# Reshaping a minibinder against a DinB-like protein

The target was a DinB-like domain-containing protein from an unclassified Bacteroidota organism. All structures and binding effects here are model predictions, and experiments might show otherwise.

Target sequence: MMQLHFQTIILRDLQKLKDEINSYTNEATMWQPLPGTTNTGGNLALHLIGNLRHFIGAELGNSGYIREREAEFNSRNVPLATLNALLETCISEVTHAFYQLDPERMSAPFPKEIGGQTRETAFALLHLTGHLSYHLGQINYHRRYFNSQNS

Starting binder: SIEEILEEILEELKEEFKEIKDFEELKDLLRDALQELFRKFGDDESEDILYALAIFLSVAFEMVSEIGNPDEMEEFFEYFFDAVEEYFFYYQ

In silico complex, binder last:
């Protein structure tokens, strides 16, 4: 039961992420930093995808995904079609992981440290949910800024 | 039920949000709502409170994203998890 609630929230927010990356009026601005920052909407989207594919897809779902964290922040000008394909893969892997997740694992230790500490799987999923929401908000802000620059 | 308790807290939060003018006021509002959530689920073991916290967090970030900047979003993220860790350390 509880994992279905986390699944619902995470998949809803991944759909919001899909909507955000497809709502840039000028795709190139997705890869421009806001003044005084280094992160871009595109890099944050790659980061969220890599994060969830790693912690949920691979660690809970055994997808075999090998994370390249540096590439999440160093990539530039990834085509929107490629980004959408990566996101669809993430959604599929997250869905599969939750489908096969034994409810008893929710109280068991999560396979990896999150925030430098070992937590039960339910707490790890709460943290991943918050992390998704937090960066999604940053992407929304980035998009609103650059979309307002168009005339 | 748990859904009824959570719904009451969230409905009150959404009504009060209409009067919020800036992030500092939103921070106070979210803090108060989070503390009420902890109180209502007090002795409940982890699973119900974790579900309620996930729903609260989703609603809270919608509000924070509406009026906050990226640094304020990070500030709320850190505050939220500090409060959750304190709750579970102190009461569990």
């Amino acid at each position: 039961m509880m994992q279905l609630h986390f699944q619902t929230i995470i998949l809803r927010d991944l759909q919001k992420l899909k909507d955000e990356i497809n709502s840039y009026t000028n795709e190139a601005t997705m890869w421009q930093p806001l003044p005084g920052t280094t992160n871009t909407g595109g890099n944050l989207a790659l980061h969220l995808i890599g994060n969830l594919r790693h912690f949920i897809g691979a660690e809970l779902g055994n997808s075999g995904y090998i994370r390249e964290r540096e590439a999440e922040f160093n990539s530039r000008n990834v085509p929107l079609a490629t980004l959408n394909a990566l996101l669809e893969t993430c959604i599929s892997e997250v869905t599969h992981a939750f489908y096969q997740l034994d409810p008893e694992r929710m109280s068991a230790p999560f396979p990896k440290e999150i925030g430098g500490q070992t937590r039960e799987t339910a707490f790890a999923l709460l943290h991943l949910t918050g992390h998704l929401s937090y960066h999604l908000g940053q992407i929304n802000y980035h998009r609103r800024y650059f979309n307002s620059q168009n005339s | 039920s748990i859904e009824e308790i959570l719904e009451e807290i969230l409905e009150e939060l959404k009504e009060e949000f209409k009067e919020i003018k800036d992030f500092e006021e939103l921070k106070d509002l979210l803090r108060d709502a989070l503390q009420e959530l902890f109180r209502k689920f007090g002795d409940d073991e982890s699973e119900d409170i974790l579900y309620a916290l996930a729903i609260f967090l989703s609603v809270a970030f919608e509000m924070v994203s509406e009026i906050g900047n990226p640094d304020e979003m990070e500030e709320f993220f850190e505050y939220f998890f500090d409060a959750v860790e304190e709750y579970f350390f102190y009461y569990q």

The 92-residue binder laid its third and fourth helices against a mostly helical site. Helix 3 met the target's Met2, Phe6 and Ile9, and both helices ran along its stretch from Ala122 to Tyr141. Salt bridges reached target Lys16 and Arg119. Each design below made swaps in the incumbent, the best binder up to that point.

## 1. V84R

Binder Val84, in helix 4, rested against target Phe123. For binding, V84R was predicted to be very harmful, and no reliable pose emerged. A long, charged side chain probably suited this aromatic contact poorly.

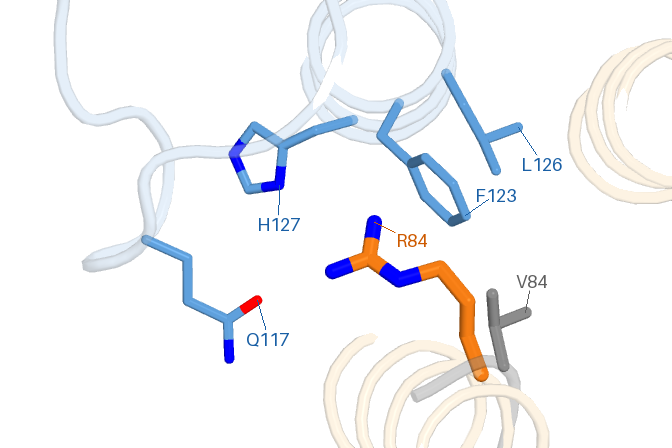
V84R near target Phe123, Leu126 and His127, with the old side chain gray, the new one orange and target residues blue. Each close-up shows one of several predicted models, with close polar atoms joined by dashes; some don't hold up in repeat predictions, and the text doesn't count them.

## 2. L57R and S58D

In helix 3, binder Leu57 covered target Gly130, and Ser58 hydrogen-bonded to target Arg12. The pair's predicted effect was a severe impairment, leaving the pose uncertain. Aspartate could in principle pair with Arg12, but arginine may have been hard to bury against Gly130. Neither swap was tested alone.

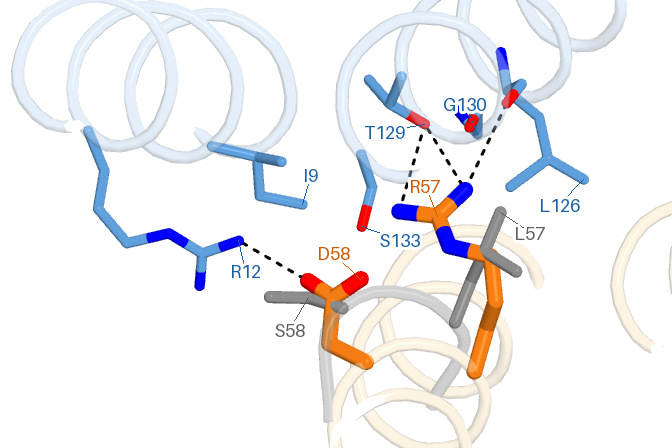
L57R and S58D near target Arg12, Thr129 and Gly130.

## 3. L50Q and L57A

Binder Leu50, in helix 3, touched target Ala122 and Phe123, while Leu57 lay over Gly130. With both swaps introduced, predicted affinity fell steeply, and the binder could not be placed reliably. One swap added polarity and the other removed bulk, plausibly eroding the hydrophobic face.

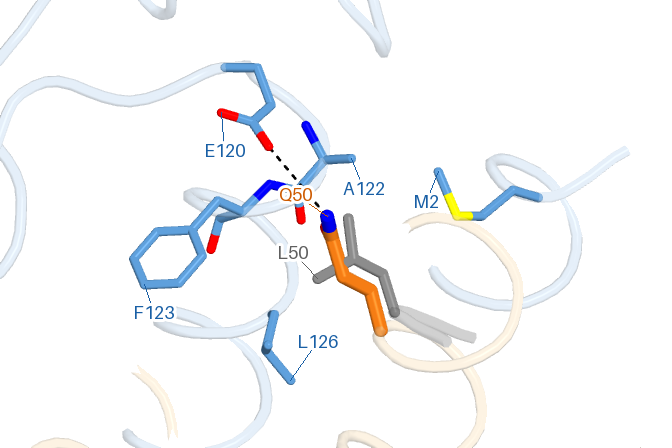
L50Q near target Ala122, Phe123 and Leu126.

## 4. A54L, L57R and S65T

Along helix 3, binder Ala54 met target Phe6, Leu57 met Gly130, and Ser65 made a backbone hydrogen bond with Arg144. This design was expected to grip far more loosely than the incumbent and had no dependable pose. L57R, shared with design 2, was a suspect, though not isolated.

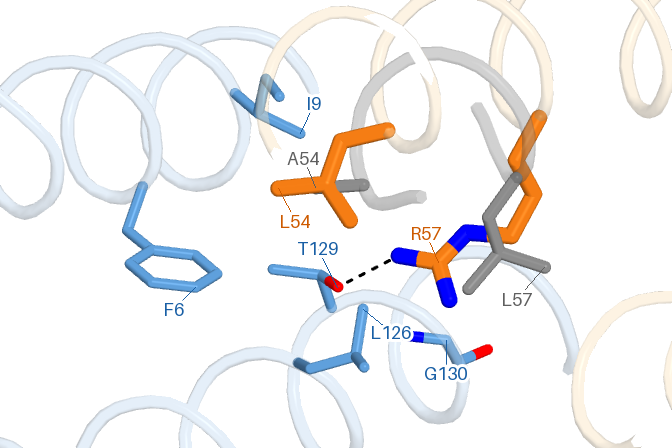
A54L and L57R near target Phe6, Ile9 and Gly130.

## 5. I55G and F77P

Binder Ile55 touched target Ile9, and Phe77, in helix 4, nestled among target His127, Gly130, His131 and Tyr134. The altered binder was predicted to bind much less readily, with no settled pose. Glycine and proline both destabilize helices, so the fold may have suffered along with the contacts.

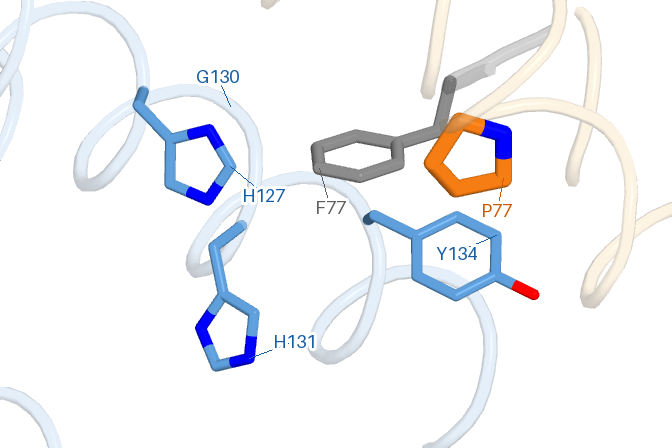
F77P near target His127, Gly130, His131 and Tyr134.

## 6. D48E and P70A

Binder Asp48 grazed target Met2. Pro70, at the start of helix 4, leaned on target Gln138 and Tyr141, with a backbone hydrogen bond to Gln138. Modelled binding was greatly diminished, and the pose became uncertain. Losing proline's rigid ring may have mattered, although D48E could have contributed.

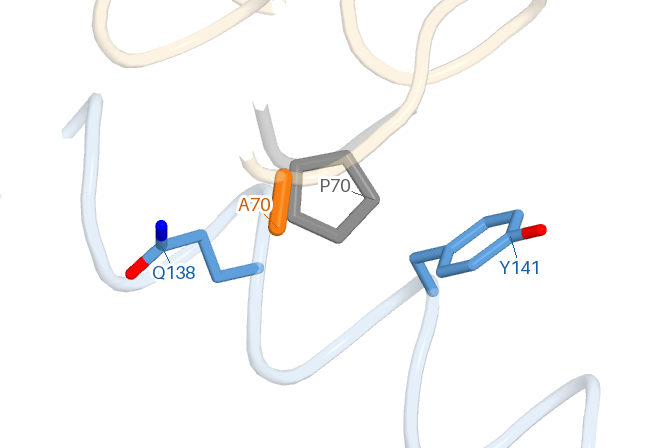
P70A near target Gln138 and Tyr141.

## 7. L50F

Binder Leu50 sat against target Ala122 and Phe123. For predicted binding, L50F was inconsequential, and the incumbent stayed. The ring also reached target Met2, Glu120 and Leu126, so it apparently fitted, but wider contact brought no clear gain.

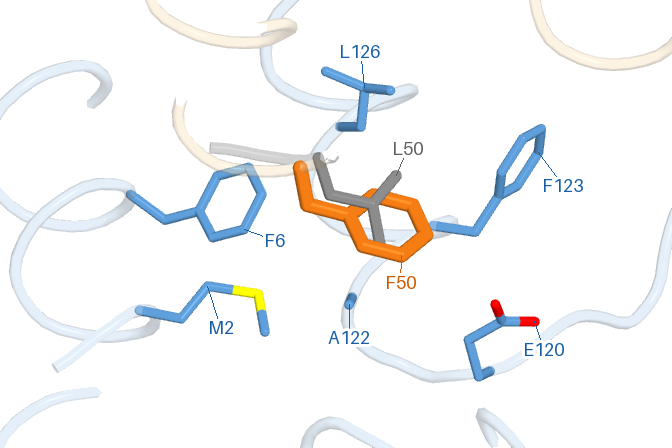
L50F near target Met2, Glu120, Ala122, Phe123 and Leu126.

## 8. P70Y and F88M

Binder Pro70 contacted target Gln138 and Tyr141, while Phe88, in helix 4, brushed Phe123. The prediction for the pair was a large impairment. Tyr70 kept the Gln138 contacts and reached target Leu34 and Leu44 but lost Tyr141, and Met88 found no lasting partner. As in design 6, proline's shape may have been missed.

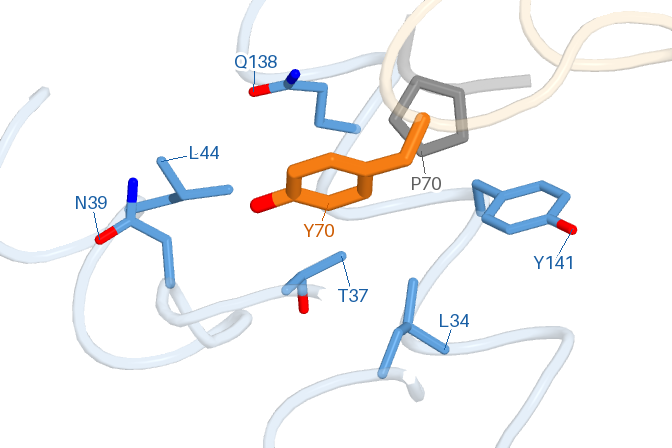
P70Y near target Leu34, Leu44, Gln138 and Tyr141.

## 9. E62M

Binder Glu62, in helix 3, formed a salt bridge with target Lys16. With E62M introduced, computed affinity fell sharply. Methionine only skimmed the lysine, and losing the charge pair was the likely cost.

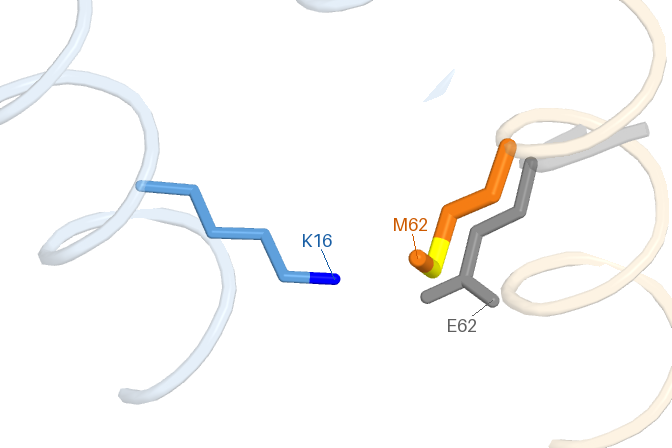
E62M near target Lys16.

## 10. A54K

Binder Ala54 faced target Phe6. With A54K, the binder was expected to hold on far more loosely, and no trustworthy pose was found. Lysine probably forced a charge into hydrophobic surroundings.

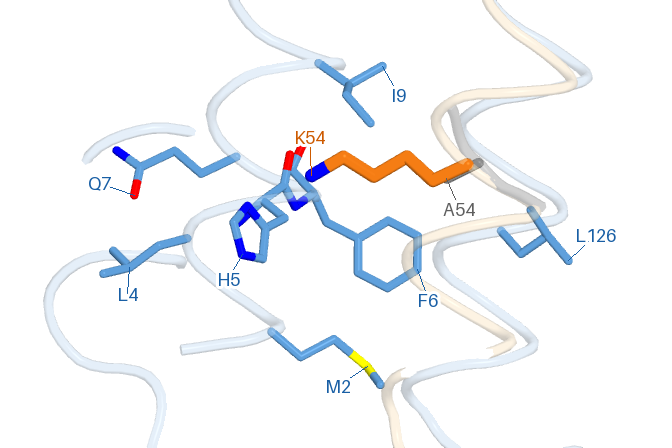
A54K, laid onto the earlier design's pose, near target His5, Phe6, Ile9 and Leu126.

## 11. F81M

Binder Phe81, in helix 4, touched target Leu126, His127 and Gly130. Carrying F81M, the binder was predicted to bind more readily and became the incumbent. Met81 contacted target Phe123 and His127, while binder Phe80 gained Leu126. The flexible side chain may have let the helix settle more comfortably.

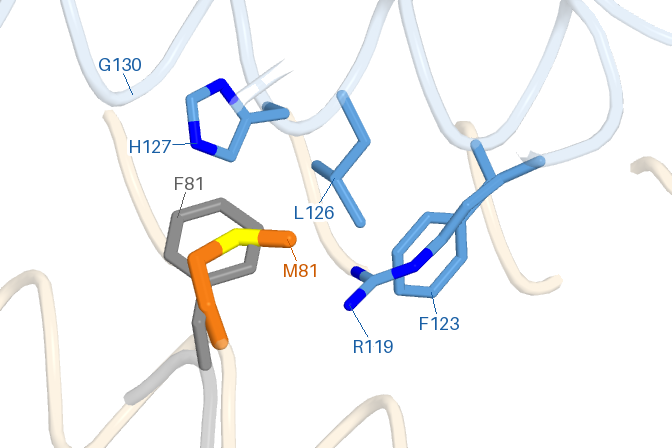
F81M near target Phe123, Leu126, His127 and Gly130.

## 12. L50F

In the incumbent with Met81, binder Leu50 touched only target Ala122. Predicted binding was enhanced by L50F, and the swap was kept. Phe50 added target Glu120, Phe123 and Leu126. Since the same swap was neutral in design 7, its value seemed to depend on Met81, perhaps because the ring restored a Phe123 contact that leucine had lost.

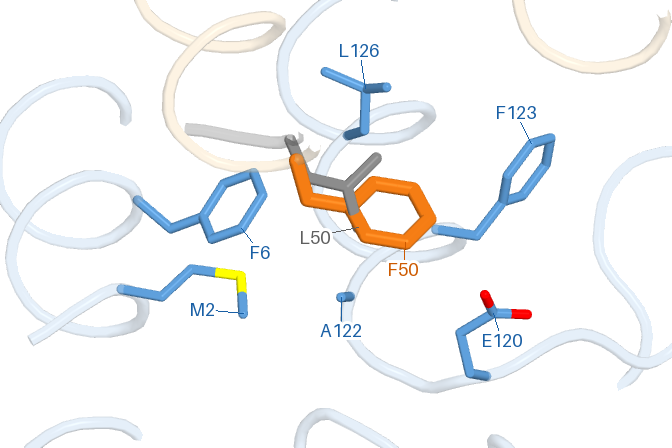
L50F near target Glu120, Ala122, Phe123 and Leu126.

## 13. M73W and E74Y

In helix 4, binder Met73 lay against target Gly137, Gln138 and Tyr141, and Glu74 against Tyr134. These swaps were predicted to be severely harmful, and the pose was unresolved. Adjacent bulky rings may have crowded a close-fitting patch.

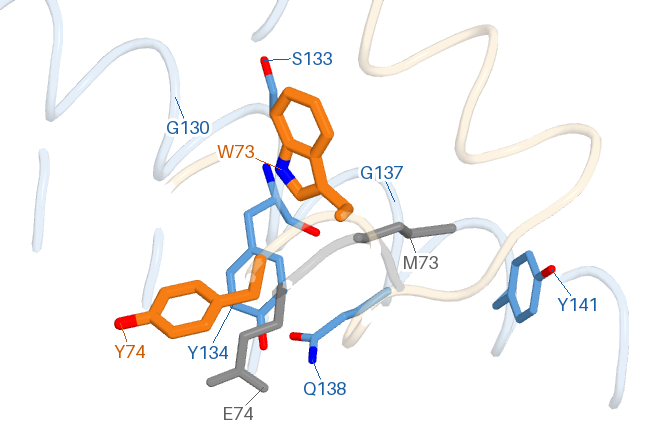
M73W and E74Y near target Tyr134, Gly137, Gln138 and Tyr141.

## 14. E47Q, A54V and F77Y

Binder Glu47 touched target Met2, Ala54 touched Phe6, and Phe77 sat among His127, Gly130, His131 and Tyr134. The modelled result was an impairment, though a milder one. Gln47 kept Met2 and Val54 added Ile9, but Tyr77 lost His127, and binder Met81 lost Phe123. Contacts were also gained elsewhere, so they did not clearly explain the decline.

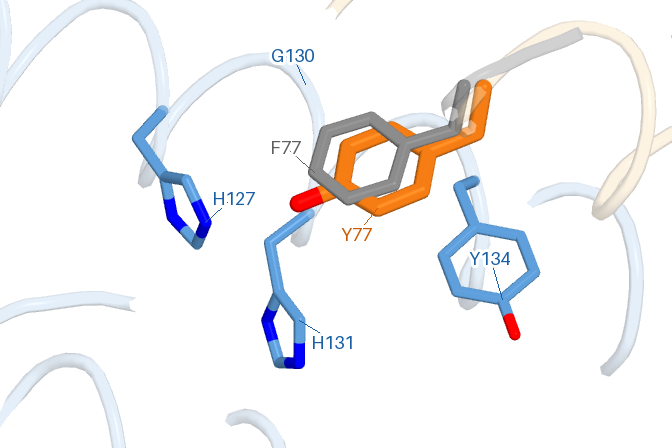
F77Y near target His127, Gly130, His131 and Tyr134.

## 15. S65N and F89Y

Binder Ser65 now only grazed target Gly137 and Arg144, and Phe89, late in helix 4, had no lasting partner. With both swaps, predicted affinity rose, giving a new incumbent. Asn65 hydrogen-bonded to the backbone of target Ser133 and touched Gly137. Tyr89 met target Arg119, Glu120 and Phe123, hydrogen-bonding to Glu120. Either new polar anchor could have helped.

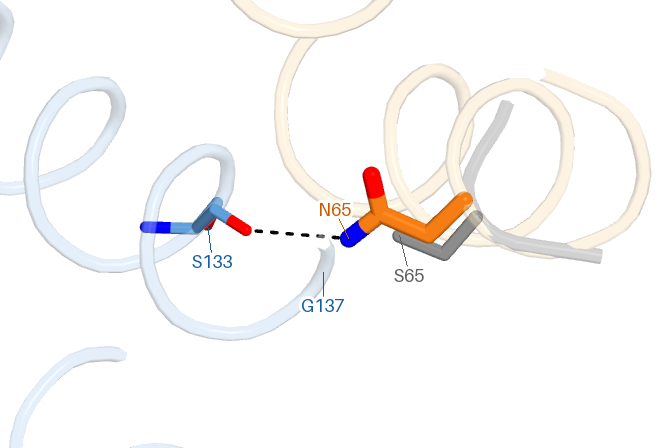
S65N near target Ser133 and Gly137.

## 16. S46K, A54L and F88L

Binder Ser46, in helix 3, and Phe88 made no persistent target contact, while Ala54 touched Phe6. This design was expected to grip more tightly than the incumbent and replaced it. Lys46 formed a salt bridge with target Glu120, Leu88 reached Phe123, and Leu54 spread across His5, Phe6, Ile9, Leu126 and Thr129. The credit could not be divided, but Leu54 apparently had room here, which strengthened the suspicion of L57R in design 4.

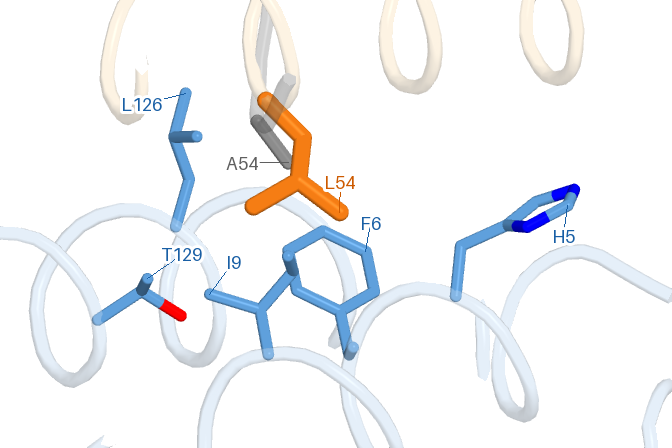
A54L near target His5, Phe6, Ile9, Leu126 and Thr129.

## What the predictions favor

Design 16 was the best overall, carrying S46K, L50F, A54L, S65N, F81M, F88L and F89Y. It had a confidently modelled interface and far better predicted binding than the start.

Final binder: SIEEILEEILEELKEEFKEIKDFEELKDLLRDALQELFRKFGDDEKEDIFYALLIFLSVAFEMVNEIGNPDEMEEFFEYFMDAVEEYLYYYQ

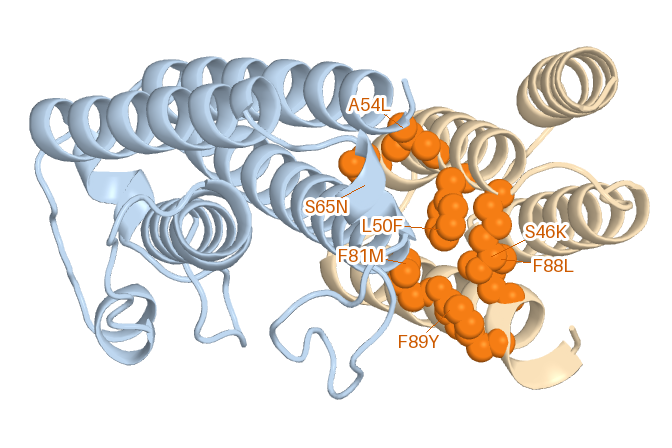
The final complex, with the target pale blue, the binder pale orange and side chains differing from the start as orange spheres.

The predictions favored a hydrophobic core on the binder: Phe50, Leu54, Leu57, Met81 and Val84 against target Phe6, Phe123, Leu126 and Gly130. Phe77 beside target His127 and Tyr134, and Pro70 and Met73 beside Tyr141, were retained throughout.

Around that core they favored matched polar partners, with binder Lys46 and Tyr89 at target Glu120, Asn65 at the Ser133 backbone, Ser58 at Arg12 and Glu85 at Arg119. Glu62 was preferred to methionine, although its Lys16 bridge was not evident in the final model.

They argued against positive charge at binder positions 54 and 84. Less certainly, because those swaps came in groups, they disfavored replacing Leu57 or Pro70, putting helix breakers at 55 and 77, and crowding 73 and 74 with large rings.